Client: The target is a DUF167 family protein from Rheinheimera: MLKPLPGGGFELRLYIQPGASRDQLVGLHDGAIKIAIKAPPVDGKANAYLQQLLADWFGVRKNQLQLVRGELNRQKTWHVAPPCQVPPEFSPYLEAL

The starting nanobody, numbered sequentially along its chain, is: QVQLVETGGGLVQAGGSLRLSCVASGGTFSNYRMGWFRQAPGKERDFVAGINSSDGSTYYQDSVKGRFTISRDNAKNTVYLQMNSLKPEDTAVYYCKAITIDSGTHPIFDKVWGRGTLVTVSS

Modelled complex:
Amino acid sequence: MLKPLPGGGFELRLYIQPGASRDQLVGLHDGAIKIAIKAPPVDGKANAYLQQLLADWFGVRKNQLQLVRGELNRQKTWHVAPPCQVPPEFSPYLEAL
Amino acid sequence: QVQLVETGGGLVQAGGSLRLSCVASGGTFSNYRMGWFRQAPGKERDFVAGINSSDGSTYYQDSVKGRFTISRDNAKNTVYLQMNSLKPEDTAVYYCKAITIDSGTHPIFDKVWGRGTLVTVSS
């Protein structure tokens, strides 16, 4: 899910499927947003790839993306620091107040 | 399908200015999120500036903020990087990047790079 944070920005709960043929927003998986990514399932490389992918998708700088949970897990929690906007493709996952 | 060609690089003295251009072909340019990256010798490719397709908002690496300006001209399928107050540490190959998103039922993210243009800033 995608949740607004106090002071601006968003929290992203993601379920990551590495080794995919394309970078794709797939849907929900246990309350997390499932994203397939082309990066191989190799320690550190998937996280670095995902950081740049999220920065590109949200149209923000890479240092506005912080992995806060799940460094070694497929379920990951990221924060997107302001200024930022929700991409239209992520709007269905935005949590109500 | 999307192709990007950068131009405008060259040799310039410190304190000078250059304008880079990136011409896109093979798609609907107005939908692309565009960005500039640079790679100095021996370093990884690093972000410089970006411009969003939807609202035209811009964002910059801190080291170039106030000196560089990204802009786009949809009629010419072109994104620009105006580089002012150039410093020797700005010396790099500058790359244009396009972000496309296929917004079907399961949106697909894609990206395309240009071939780069060399900028050399002499002291």

Consultant: All the structures and binding changes I describe are computed, not measured.

Client: What does H106F do? In the nanobody's CDR3, H106 lies against the target's Q24 and V26 and hydrogen bonds to both.

Consultant: It is predicted to weaken binding greatly, and the mutant has no reliable placement on the target. Phenylalanine keeps a ring but lacks histidine's nitrogens, so it probably forfeits the hydrogen bond to the V26 backbone. The starting design remains the reference.

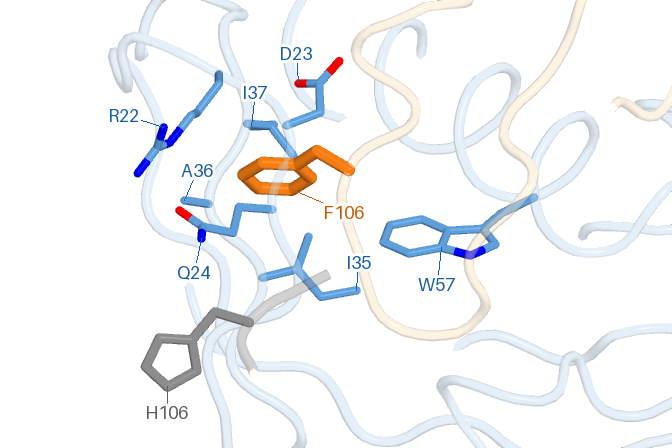
H106F overlaid on the reference pose near target D23 and Q24, with the old side chain gray, the new one orange and target residues blue. These views use one predicted model apiece and draw its polar contacts as dashes; the text counts only contacts that most of the models share.

Client: And K97M/F109R, both in CDR3? K97 forms a salt bridge with target D56. F109 rests against target D23, L53, D56 and W57, and shares a backbone hydrogen bond with D23.

Consultant: The calculation strongly disfavors the pair and leaves the binding geometry uncertain. Methionine cannot form the salt bridge, while arginine brings charge to a partly hydrophobic patch. Either could be responsible.

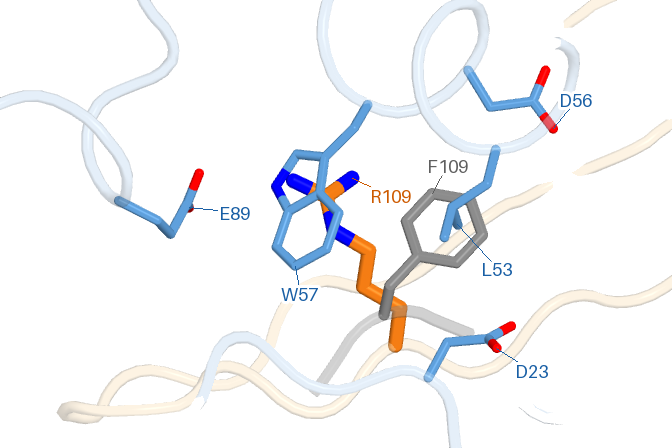
F109R overlaid on the reference pose near target D23, L53, D56 and W57.

Client: How about I101T? That CDR3 isoleucine touches the target's W57 and E89.

Consultant: Affinity is expected to fall sharply, with no dependable model of the complex. Threonine is branched like isoleucine but smaller and more polar, so it may cover the tryptophan poorly.

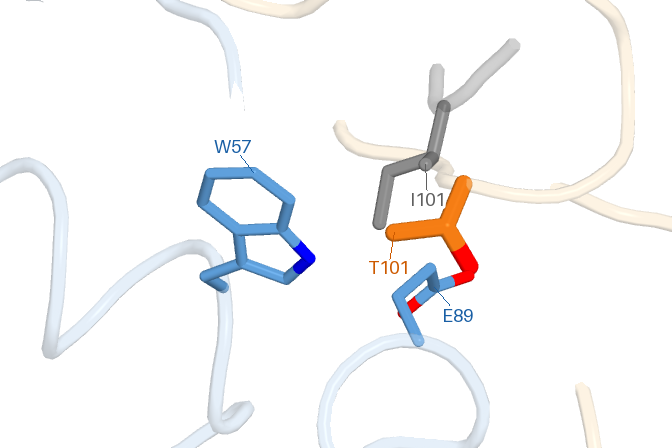
I101T overlaid on the reference pose beside target W57 and E89.

Client: Y59N/I101L changes the same isoleucine along with Y59, which sits in CDR2 against target G59 and V60. How does it fare?

Consultant: This mutant is predicted to bind more weakly, and its position on the target is unclear. Asparagine gives up a broad aromatic face, and leucine stays hydrophobic but branches differently. Poorer packing is plausible at either site.

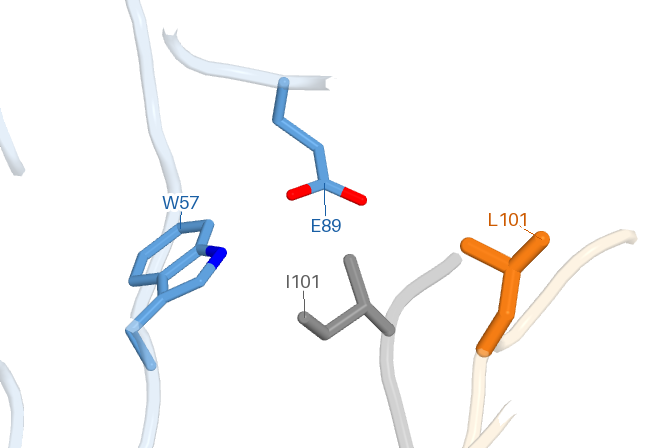
I101L overlaid on the reference pose beside target W57 and E89.

Client: What about R33Y/H106W? R33, in CDR1, hydrogen bonds to the backbone of target D56 and W57, and H106 is the histidine by Q24 and V26.

Consultant: Together they are expected to reduce affinity substantially, and no convincing arrangement emerges. Tyrosine lacks arginine's flexible reach, and tryptophan may be too bulky for the histidine's place. I cannot divide the effect between them.

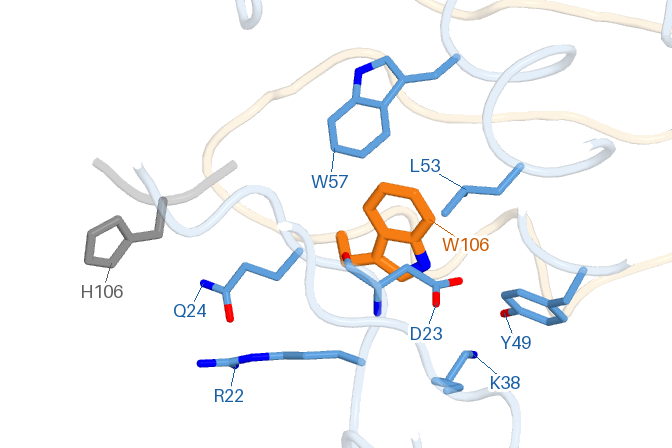
H106W overlaid on the reference pose near target R22, D23, Q24 and W57.

Client: Next is S103N/P107Y, in CDR3. S103 only grazes target E89, while P107 touches L25 and E89 and makes a backbone hydrogen bond with L25.

Consultant: The calculation disfavors this heavily, and the new contacts cannot be trusted. Proline may hold the loop in shape against the target's strand, a job tyrosine would do poorly, though S103N could also contribute.

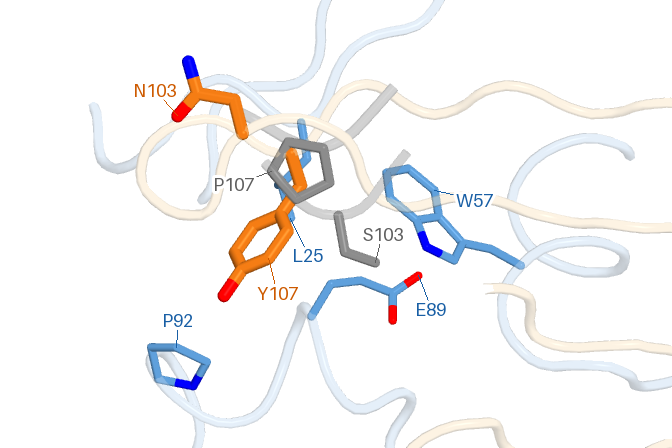
P107Y and S103N with target L25, W57, E89 and P92.

Client: And I101F/H106E, replacing the isoleucine on target W57 and E89 and the histidine on Q24 and V26?

Consultant: Much weaker binding is predicted, without a well-defined complex. Phenylalanine may crowd the site, and glutamate cannot normally donate a hydrogen bond to a backbone carbonyl. Their separate effects are unknown.

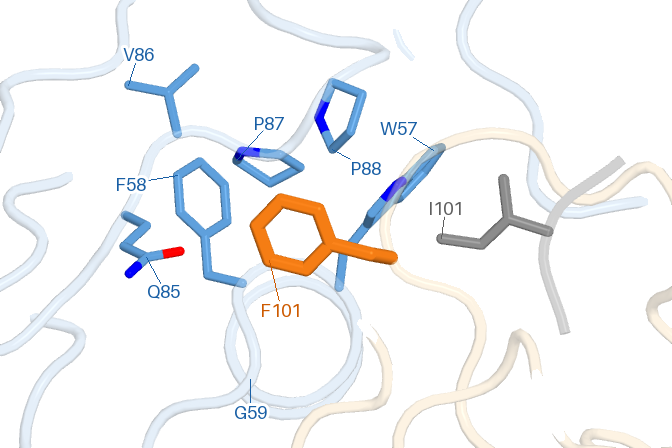
I101F overlaid on the reference pose near target W57, F58, P87 and P88.

Client: What happens with R33W alone, at the arginine that bonds to the backbone of target D56 and W57?

Consultant: That substitution is predicted to weaken binding markedly, leaving the docking unresolved. Arginine can donate hydrogen bonds to several carbonyls at once, which a rigid indole probably cannot reproduce.

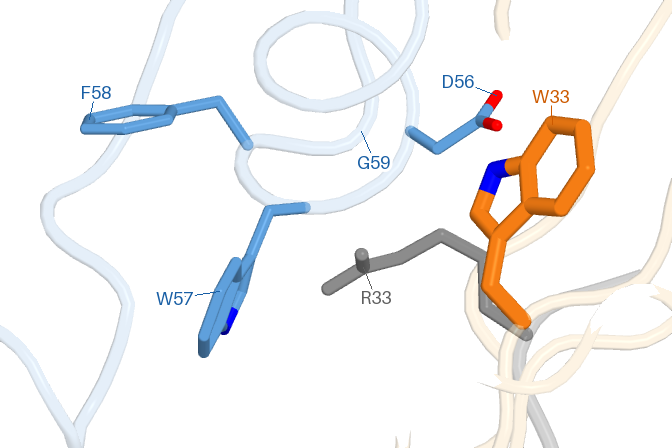
R33W overlaid on the reference pose beside target D56, W57, F58 and G59.

Client: And I108R? This CDR3 residue leans on the target's R22 and Q24.

Consultant: A large reduction in affinity is expected, and the nanobody finds no clear seat. The new positive charge may repel R22, besides replacing a compact nonpolar contact.

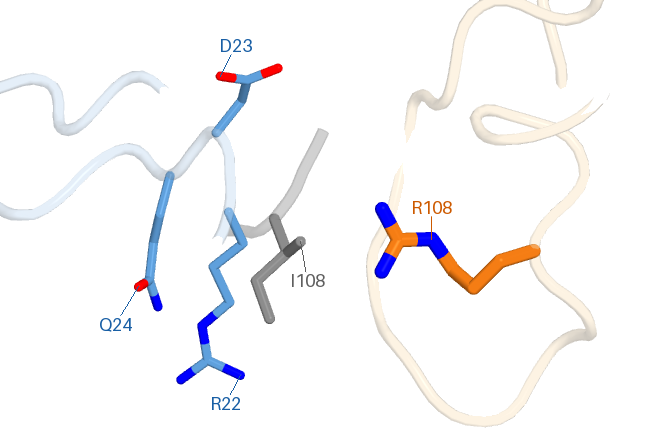
I108R overlaid on the reference pose beside target R22, D23 and Q24.

Client: What about F109L, at the phenylalanine lying against target D23, L53, D56 and W57?

Consultant: It is predicted to bind far more tightly and becomes the reference. L109 keeps the backbone hydrogen bond with D23 and the packing on L53, D56 and W57, but no longer presses against D23. In CDR2, N52 gains a hydrogen bond to the backbone of target G59. A smaller hydrophobic side chain may fit this patch more comfortably and let the nanobody settle.

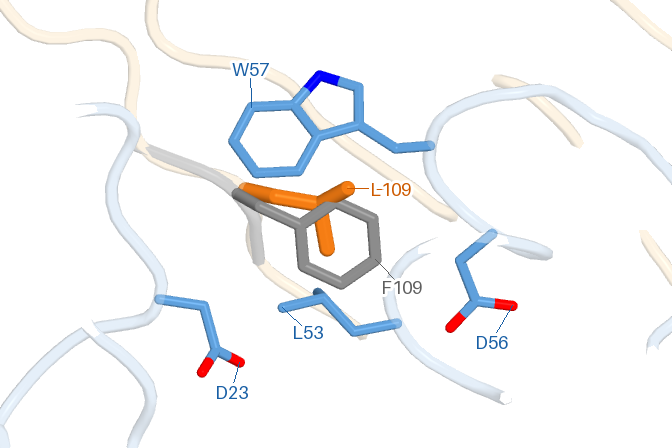
F109L with target D23, L53, D56 and W57.

Client: From there, what does L109T do to the position facing target L53, D56 and W57?

Consultant: The calculation strongly disfavors it and gives no trustworthy binding mode. Threonine is probably too short and polar to cover L53 and W57, so reducing size seems useful only up to a point.

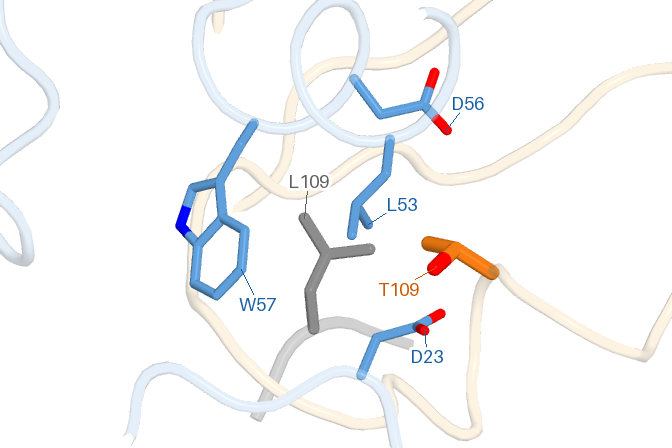
L109T overlaid on the reference pose near target D23, L53, D56 and W57.

Client: And N52D? The asparagine touches target G59 and hydrogen bonds to its backbone.

Consultant: It is expected to reduce affinity greatly, and the interface becomes uncertain. Aspartate has nearly the same shape but lacks the amide's donor group, so it may present a negative charge to a backbone oxygen.

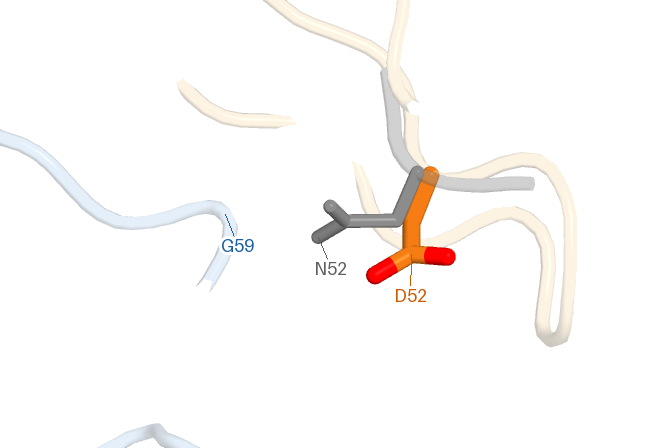
N52D overlaid on the reference pose beside target G59.

Client: How does N52R/L109F compare? It changes that G59 partner and returns phenylalanine to the L53 and W57 patch.

Consultant: Binding is predicted to weaken relative to the F109L reference. R52, also a donor, keeps both the contact and the hydrogen bond with G59, and F109 presses on D23 again. The nanobody's R33 gains a salt bridge with target E89 and its S54 a hydrogen bond to Q85, but Y60 loses its backbone bond to target R61. Undoing F109L could account for the decline, so arginine itself may be tolerable.

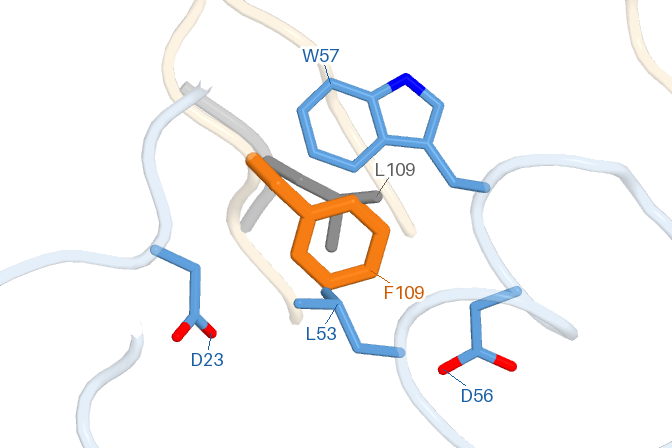
L109F, from the N52R/L109F mutant, with target D23, L53, D56 and W57.

Client: And F29V/L109F? F29, in CDR1, has no lasting contact with the target, while L109 covers L53, D56 and W57.

Consultant: This pair is predicted to bind much more weakly. V29 also stays off the target, and F109 again rests on D23. Hydrogen bonds disappear from the nanobody's N52, D55 and Y60 to target G59, Q85 and R61, respectively. The return of phenylalanine probably contributes. F29 might help support CDR1, but the contacts do not reveal its role.

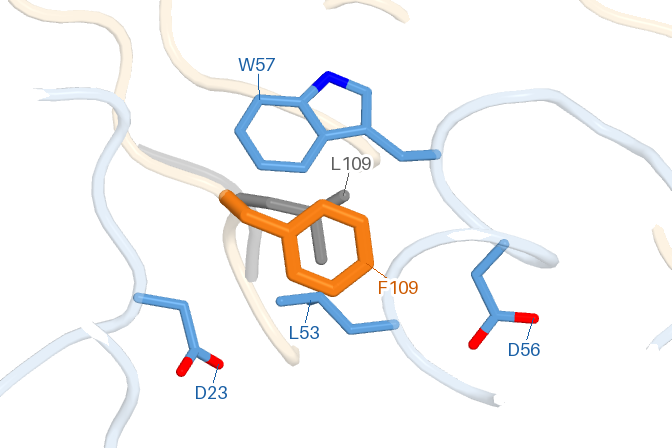
L109F, from the F29V/L109F mutant, with target D23, L53, D56 and W57.

Client: What about R33F, at the arginine that reaches the target's backbone around W57?

Consultant: Affinity is expected to drop steeply, with no credible bound structure. Phenylalanine's side chain offers no hydrogen bond donor. Together with R33W, this suggests that aromatic bulk cannot replace arginine's bonds to the backbone.

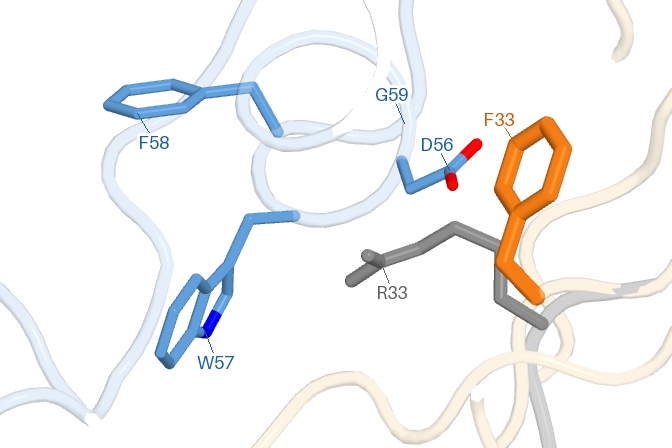
R33F overlaid on the reference pose beside target D56, W57, F58 and G59.

Client: Next is S54N/K111R. S54 in CDR2 just brushes target Q85, and K111 in CDR3 makes only glancing contact with D23, Y49 and D56.

Consultant: These substitutions are expected to enhance affinity, and both join F109L in the reference. N54 still only skims Q85, whereas R111 forms salt bridges with D23 and D56. Arginine's broad charged group probably spans the aspartates better than lysine can. That makes K111R the likelier source, although neither substitution appears alone.

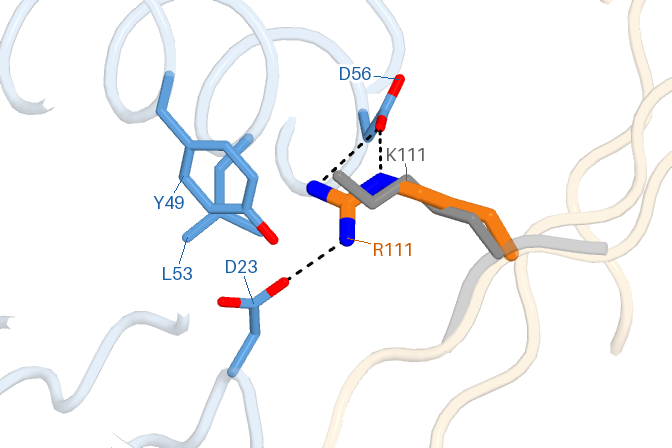
K111R with target D23, Y49, L53 and D56.

Client: And I99L, at the CDR3 isoleucine that sits against target D56?

Consultant: It is disfavored by the calculation, so I99 stays. L99 touches W57 as well as D56, and R111 gains contact with L53. However, I101 loses its packing on W57, N52 its packing on G59, and Y60 its backbone bond to R61. The different branching may displace neighbors, costing more than the new contacts provide.

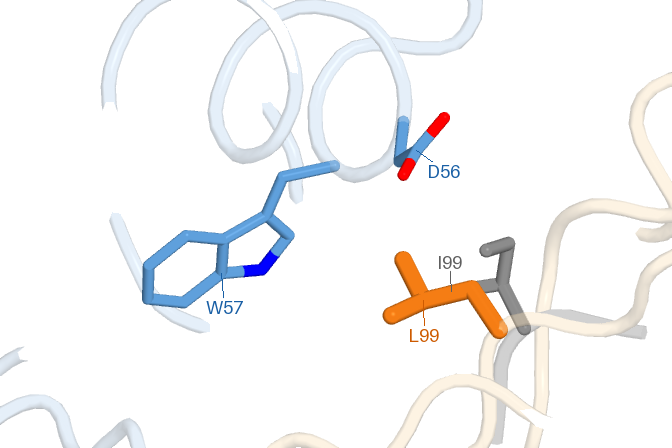
I99L with target D56 and W57.

Client: Which design is best overall?

Consultant: The F109L/S54N/K111R mutant is predicted to bind far more tightly than the starting nanobody, with a confidently modelled interface. Its sequence is: QVQLVETGGGLVQAGGSLRLSCVASGGTFSNYRMGWFRQAPGKERDFVAGINSNDGSTYYQDSVKGRFTISRDNAKNTVYLQMNSLKPEDTAVYYCKAITIDSGTHPILDRVWGRGTLVTVSS

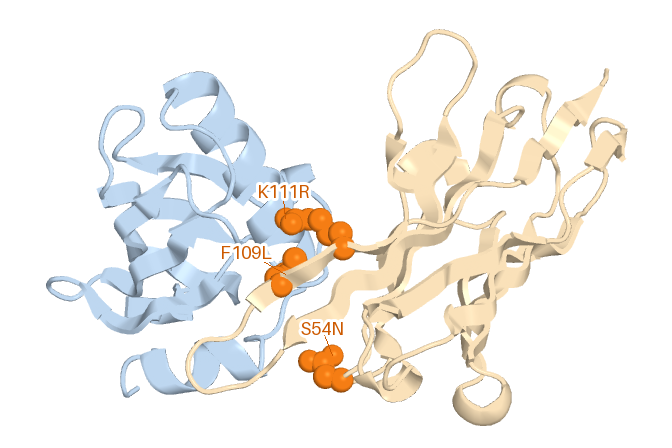
The final complex, with the target pale blue, the nanobody pale orange and side chains that differ from the start as orange spheres.

Client: So what does this target want from a binder?

Consultant: The predictions favor a CDR3 that follows the target from R22 to V26, with histidine at 106, proline at 107 and isoleucine at 108, anchored by backbone hydrogen bonds. Around target L53, D56 and W57, they favor medium-sized aliphatic side chains: leucine at 109 and isoleucines at 99 and 101. The target's aspartates appear to suit positive partners, K97 for D56 and R111 for both D23 and D56.

Its backbone at W57 and G59 seems to want hydrogen bond donors, supplied by the nanobody's R33 and N52. The nanobody's F47, Y59, Y60 and D62 engage target R61, and D55 bonds to Q85, though none of these is varied alone.

The calculations argue against aromatic residues at 33, phenylalanine at 106 or 109, threonine at 101 or 109, leucine at 99, aspartate at 52, and arginine at 108, beside the target's own R22.